# Shaping a nanobody against ferredoxin

The target is ferredoxin: MTSRRFTLRLEPLGRTIDVDEDASLMESAARAGIRLPASCRNGTCRACMCRLVAGEVRYRIEWPGLTAEEKRDGWVLPCVATPASDVTLDQPAATAETPAARRTPSRGF

The starting nanobody, numbered sequentially rather than by an antibody scheme: QLQLVESGGGLVQAGGSMRLSCAASRNIRYFLLGWHRQAPGKQRELVAKIFYHHPEYADSVKGRFTISRDNTKNTVYLQMNSLKVEDTAVYYCAAYDFKYREEYWGQGTQVTVSS

A model of the two together, with the target as the first chain:
């Protein structure tokens, strides 16, 4: 079975990367050299929690650590979320490992 | 709109401790919160940030500074221990509101570390 591919746009960082429907958004970001906030990486601690501003996700675990209201309000856990469409995340704490994109002065975070 | 007001700065001897507070005008539960500083002639730099109970620190302050929050008081703290002369700066409280995708900044509080 071939997995479908989508795009993930990371704002405000300004990067767009390819993501596979079978990989978490965090795994796909790491493959592209982008660090997202993380601690547990299993969907319980909320360290990776950010806003899904466009698109849809599925979760690879049955009980992600978000309330039903938080999911409706657009909160997402990229460490256990897989794309169901092209997606855009708002995560001001995302950083690129490449030298050019880290610590831009305009954001501060 | 969110207003942030820093307090607790002042003069302290090297090796000493100081605690900064930042009072927010409303609930900050879902904000990314941080402390930044700007020394004379330098660019503003991130010192510490916290989302929920997950702090991150600049390498230069790791092990000496602790960021914390009290959501019942809408307040963010920066505990600064083992202070050095190079910690001298204006310290700014900052908050990012994911809902409106906006940053908010306090007016800053001066911290001066004397040798």
């Amino acid at each position: 079975m071939t997995s479908r591919r989508f795009t993930l746009r990371l704002e405000p960082l300004g990067r767009t990367i390819d993501v596979d429907e079978d990989a978490s958004l965090m795994e796909s970001a790491a493959r592209a050299g982008i660090r997202l906030p993380a601690s547990c990486r299993n969907g319980t601690c909320r360290a990776c929690m950010c806003r899904l501003v466009a698109g849809e996700v599925r979760y690879r675990i049955e009980w992600p650590g978000l309330t039903a209201e938080e999911k409706r309000d657009g909160w997402v856990l990229p460490c256990v979320a897989t794309p169901a469409s092209d997606v855009t995340l708002d995560q001001p704490a995302a950083t690129a490992e490449t030298p050019a994109a880290r610590r831009t002065p305009s954001r501060g975070f | 709109q969110l207003q942030l007001v820093e307090s607790g700065g002042g003069l302290v001897q090297a090796g000493g401790s100081m605690r900064l507070s930042c009072a927010a005008s409303r609930n900050i539960r879902y904000f990314l919160l941080g402390w930044h500083r700007q020394a004379p002639g330098k660019q503003r730099e991130l010192v510490a940030k916290i989302f929920y109970h997950h702090p991150e620190y600049a390498d230069s302050v790791k092990g000496r500074f602790t960021i914390s929050r009290d959501n019942t008081k809408n307040t963010v703290y920066l505990q600064m221990n083992s202070l050095k002369v190079e910690d001298t700066a204006v310290y700014y409280c900052a908050a990012y509101d994911f809902k409106y995708r906006e940053e908010y900044w306090g007016q800053g509080t001066q911290v001066t570390v004397s040798s």

All structures and outcomes here are computed predictions, and none has been confirmed by experiment.

## Contacts across the three binding loops

Modeling suggests that Leu32Glu+His54Tyr costs the binder much of its affinity. In the parent, the best design so far, Leu32 of CDR1 rests against the target's Pro92 and Phe109, while His54 of CDR2 hydrogen-bonds to the backbone of target Cys45. The variant has no reliable binding pose. A charge in a greasy patch or a larger ring at 54 could each be responsible.

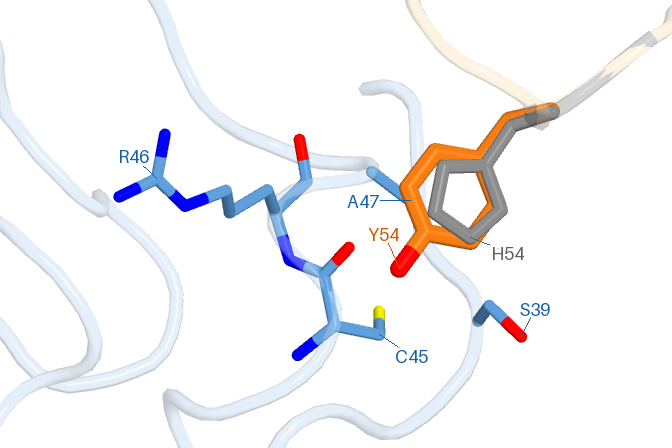
His54Tyr laid onto the parent's pose, with the old side chain gray, the new one orange, and target Ser39, Cys45, Arg46 and Ala47 blue. Throughout, dashed lines are the polar contacts of just the one model drawn; the description keeps to bonds found in a majority of the models.

With Phe51Gly+Tyr96Trp, the binder is expected to bind far less tightly. Its Phe51 normally covers target Met49 and Trp75, and its Tyr96 hydrogen-bonds to target Asp90. Glycine removes the first ring, tryptophan lacks the second ring's hydroxyl, and no convincing complex emerges to show which matters more.

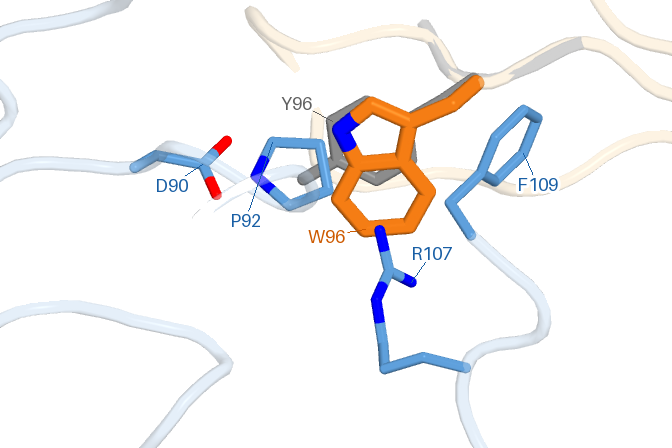
Tyr96Trp laid onto the parent's pose, beside target Asp90, Pro92, Arg107 and Phe109.

## CDR3 and the target's strands

The binding prediction for Tyr96Leu+Arg101Gly is a large loss. Both parent residues engage target Asp90: Tyr96 through its hydrogen bond, and Arg101 through a salt bridge, with another to target Glu11. The variant's placement is uncertain, but neither new side chain could supply these polar interactions.

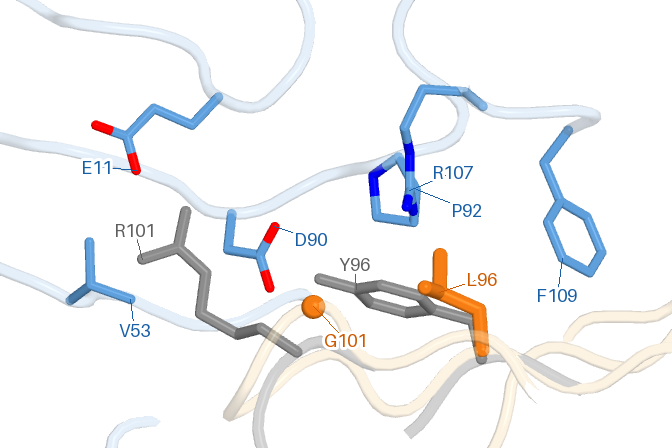
Tyr96Leu+Arg101Gly laid onto the parent's pose, near target Glu11, Asp90 and Pro92.

Predicted binding deteriorates sharply after Phe98Asn. The binder's Phe98 nestles among target Cys50, Arg51, Trp75, Asp90 and Pro92. Small, polar asparagine probably cannot fill that space, and the design finds no dependable pose.

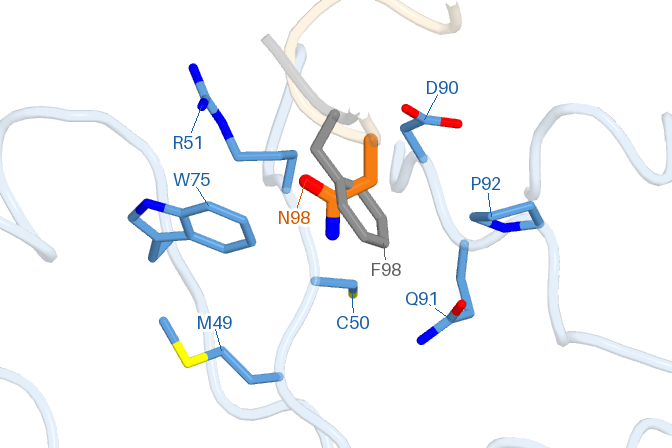
Phe98Asn laid onto the parent's pose, among target Cys50, Arg51, Trp75, Asp90 and Pro92.

The Lys99Arg variant, built from the same parent, is modeled as a much weaker binder. Its original lysine only grazes target Arg51, and the variant cannot be placed with confidence. The substitution keeps the positive charge, and so faint a contact does not explain so large a loss.

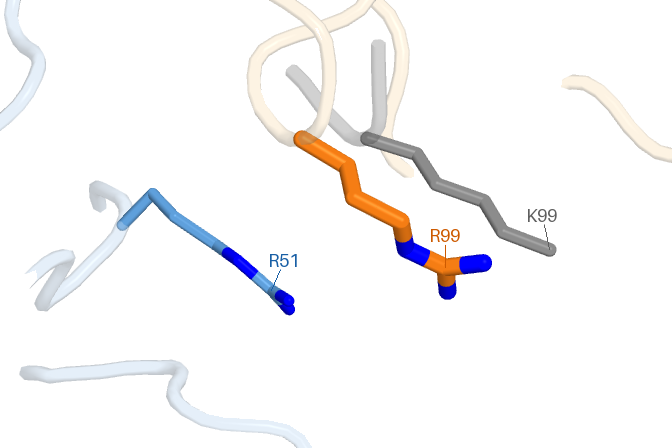
Lys99Arg next to target Arg51.

## The Met49 patch and the target's tail

Modeling suggests that the binder retains about the same affinity with Leu33Thr. Either side chain merely brushes target Phe109, which may be why the swap matters little. Elsewhere, binder Trp105 gains contact with target Gly108, while binder Glu103 stops packing against target Arg107. The substitution is not kept.

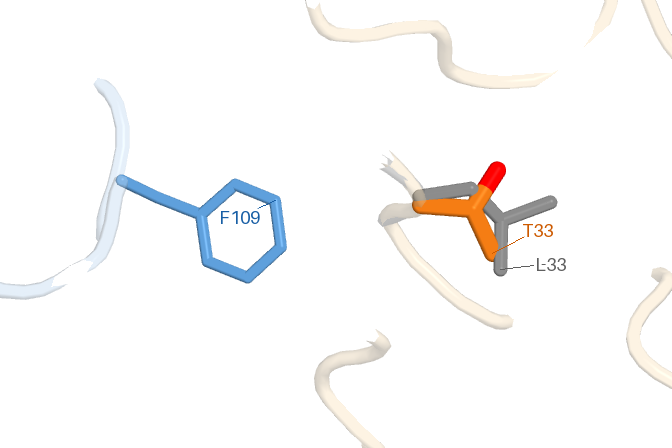
Leu33Thr near target Phe109.

With Phe51Trp+Glu103Thr, the binder is expected to bind more tightly, and this design becomes the parent. Trp51 keeps the contacts with target Met49 and Trp75, reaches Ala47, and hydrogen-bonds to the backbone of Arg46, which a phenylalanine ring cannot do. At binder position 103, packing and a salt bridge with target Arg107 give way to a hydrogen bond to its backbone. Binder Leu32 also loses touch with target Pro92. The tryptophan is a tempting explanation, but the two substitutions arrive together and the credit cannot be split.

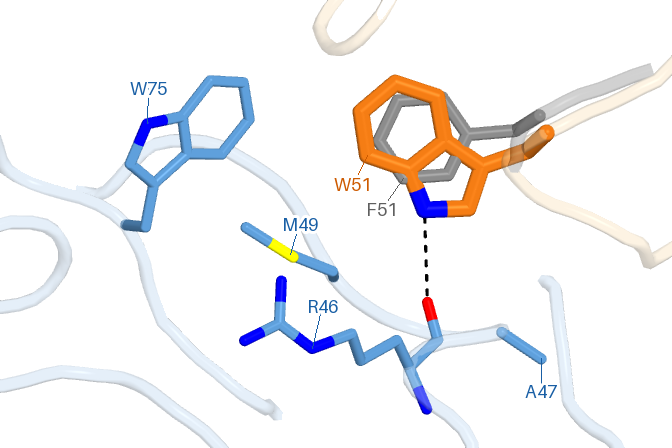
Phe51Trp with target Arg46, Ala47, Met49 and Trp75.

## Around Asp90, Pro92 and Glu70

The computed call for Arg101Asp is a large loss of binding. The parent's Arg101 pairs with the target's acidic Glu11 and Asp90, though it also lies near the like-charged Arg107. Aspartate would likely repel both acids, and the variant yields no trustworthy pose.

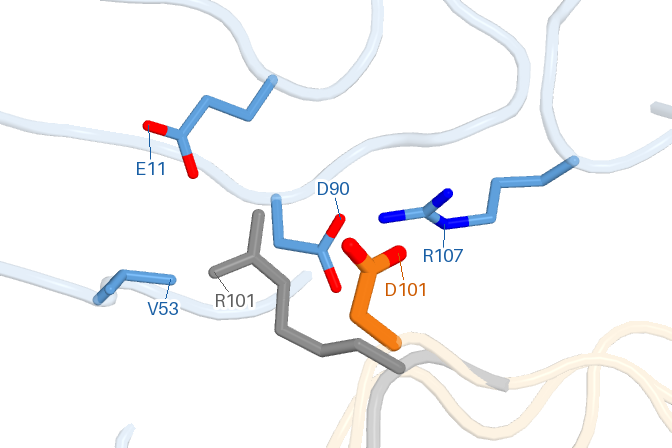
Arg101Asp laid onto the parent's pose, with target Glu11, Val53, Asp90 and Arg107.

Modeled binding deteriorates after Leu32Met+His53Ile. Binder Met32 keeps leucine's contact with target Phe109 and adds Pro92 and Ala93, while binder Trp51 gains a hydrogen bond to the backbone of target Met49. Binder His53 only skims target Cys45, and isoleucine makes no lasting contact. These changes do not account for the decline: added contacts need not mean a better design.

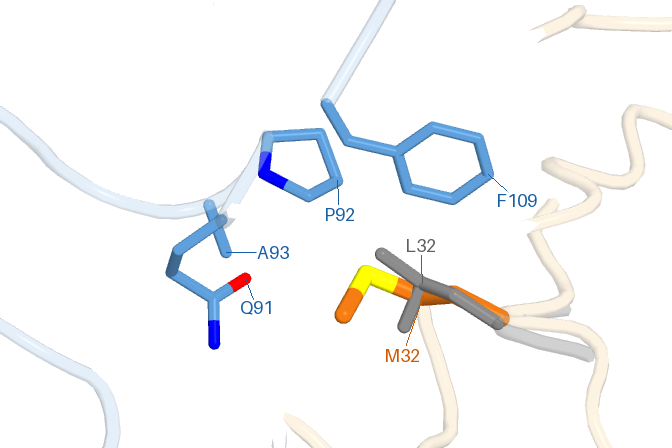
Leu32Met beside target Gln91, Pro92, Ala93 and Phe109.

The Tyr30Asn variant is predicted to be a far weaker binder than its parent. Tyr30 in CDR1 lies against target Met49, Glu70 and Trp75 and hydrogen-bonds to Glu70. Asparagine keeps only the Trp75 contact, and binder Lys49 loses a hydrogen bond to the backbone of target Phe109. The site seems to suit a broad ring with a polar tip.

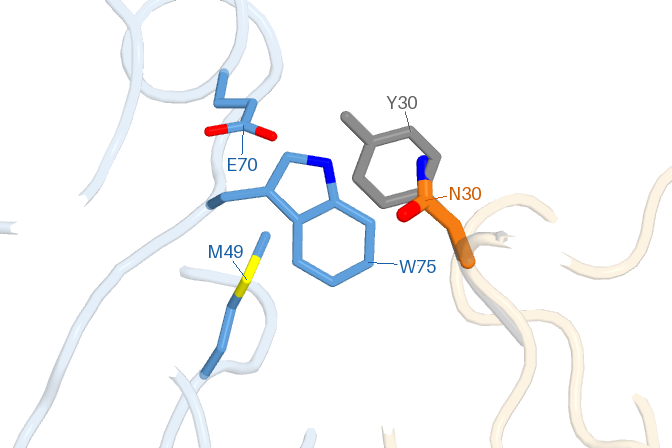
Tyr30Asn with target Met49, Glu70 and Trp75.

## The surroundings of Arg107

Modeling suggests that the binder gains affinity with Ala94Asp, which is carried forward into the new parent. Alanine touches target Phe109, whereas aspartate packs against target Arg107 and forms a salt bridge with it. Binder Leu32, Leu46 and Lys49 gather around that arginine too, while Leu32, Lys49 and Tyr96 give up contacts with Phe109. The new charge appears to anchor the target's tail in a different arrangement.

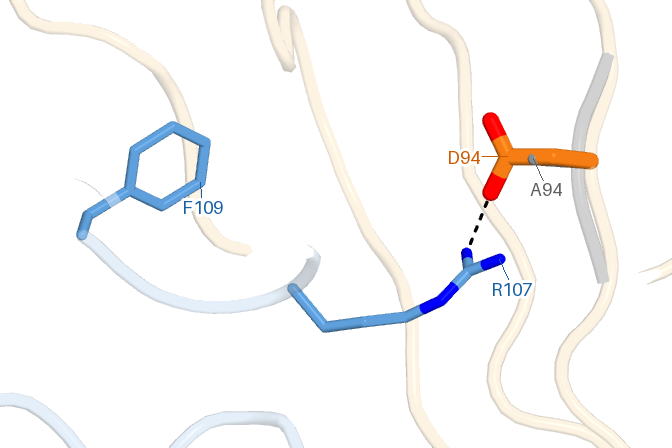
Ala94Asp with target Arg107 and Phe109.

With Tyr96His+Thr103Arg, the binder is expected to bind much less tightly. The parent's Tyr96 hydrogen-bonds to target Asp90 and touches Pro92 and Arg107, and its Thr103 hydrogen-bonds to Arg107. No clear pose survives. Histidine may be too short to reach Asp90, and the new arginine may repel Arg107.

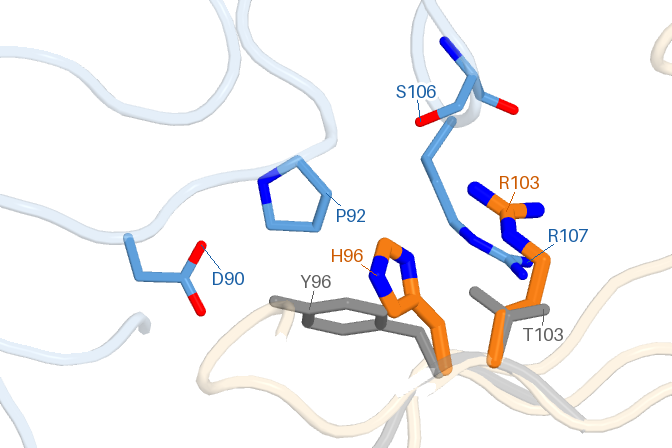
Tyr96His+Thr103Arg laid onto the parent's pose, near target Asp90, Pro92, Ser106 and Arg107.

The binding prediction for Leu32Phe+Tyr96His is a steep loss. Both original binder residues flank target Arg107, and the variant has no well-defined placement. Phenylalanine might crowd the arginine, histidine might forfeit the bond to target Asp90, or both.

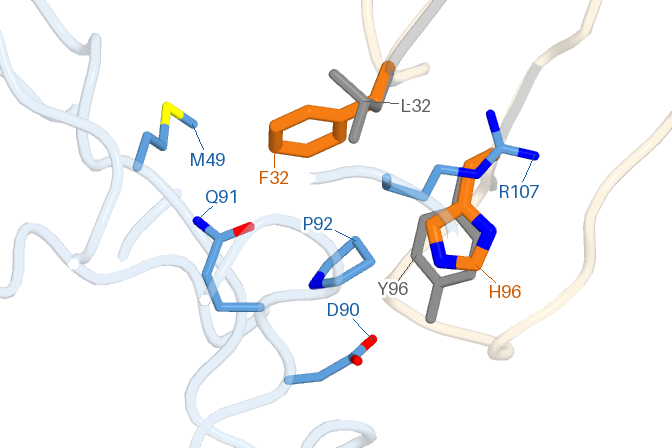
Leu32Phe+Tyr96His laid onto the parent's pose, near target Met49, Asp90, Pro92 and Arg107.

Computed binding falls steeply after Tyr30Asn+Leu32Asn. In the parent, Tyr30 holds target Met49, Glu70 and Trp75, and Leu32 leans on target Arg107. The variant's contacts cannot be read reliably. Tyr30Asn alone is already damaging in the previous parent, so this design says little about asparagine at 32.

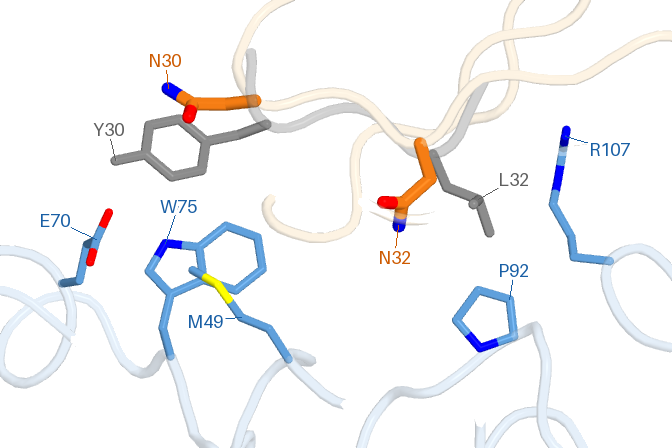
Tyr30Asn+Leu32Asn laid onto the parent's pose, near target Met49, Glu70, Trp75 and Arg107.

## CDR2 and the Cys45 loop

The Trp51Met variant is modeled as much weaker than the parent. Binder Trp51 spans target Ala47, Met49 and Trp75 and bonds to the Arg46 backbone, but with methionine no credible complex forms. Being hydrophobic is apparently not enough here, since methionine offers neither a flat ring nor a hydrogen-bond donor.

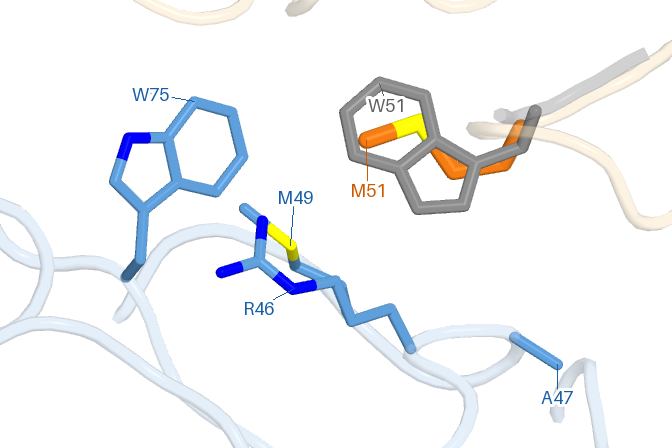
Trp51Met with target Arg46, Ala47, Met49 and Trp75.

Modeling suggests that His54Tyr on its own costs the binder much of its affinity. Tyrosine keeps histidine's hydrogen bond to the target's Cys45 backbone and its packing against Cys45 and Ala47, and adds Ser39. However, binder Leu32, Leu46 and Lys49 all lose contact with target Arg107. The larger ring may shift the binder enough to loosen its hold on the tail.

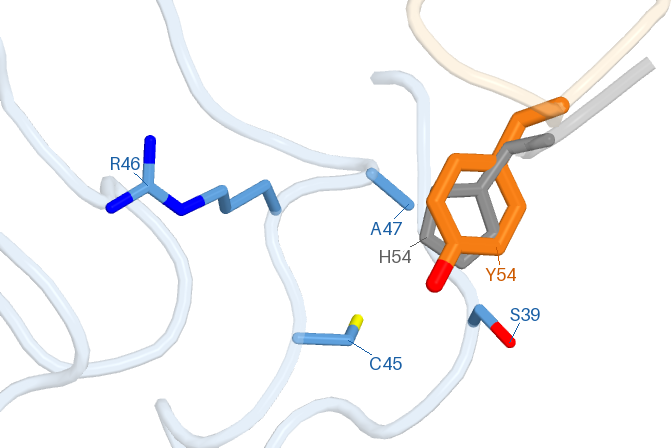
His54Tyr with target Ser39, Cys45, Arg46 and Ala47.

## The whole interface

The best design carries Phe51Trp+Ala94Asp+Glu103Thr. It is predicted to bind far better than the starting nanobody, with moderate confidence in its modeled interface.

Its sequence is: QLQLVESGGGLVQAGGSMRLSCAASRNIRYFLLGWHRQAPGKQRELVAKIWYHHPEYADSVKGRFTISRDNTKNTVYLQMNSLKVEDTAVYYCDAYDFKYRETYWGQGTQVTVSS

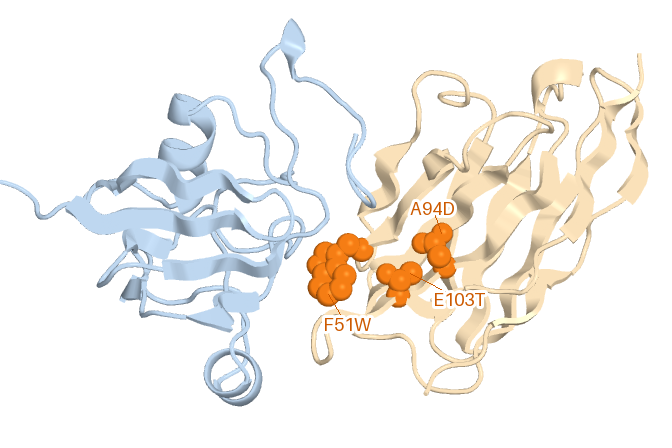
The final complex, with the target pale blue, the binder pale orange, and Phe51Trp, Ala94Asp and Glu103Thr as orange spheres.

The predictions favor a binder that surrounds the target's Met49 and Trp75 patch with aromatic rings: tyrosine at 30, tryptophan at 51 and phenylalanine at 98. They also favor matched charges, with binder Arg101 facing target Glu11 and Asp90, and binder Asp94 facing target Arg107. Binder Tyr96 bonds to Asp90, while Leu32 and Thr103 help hold Arg107, although these three positions are only ever changed alongside others.

The predictions argue against trading the aromatic rings for smaller side chains or reversing the charge at 101. They also favor keeping the binder's His54 and Lys99, where even the modest-looking changes to tyrosine and arginine bring large predicted losses.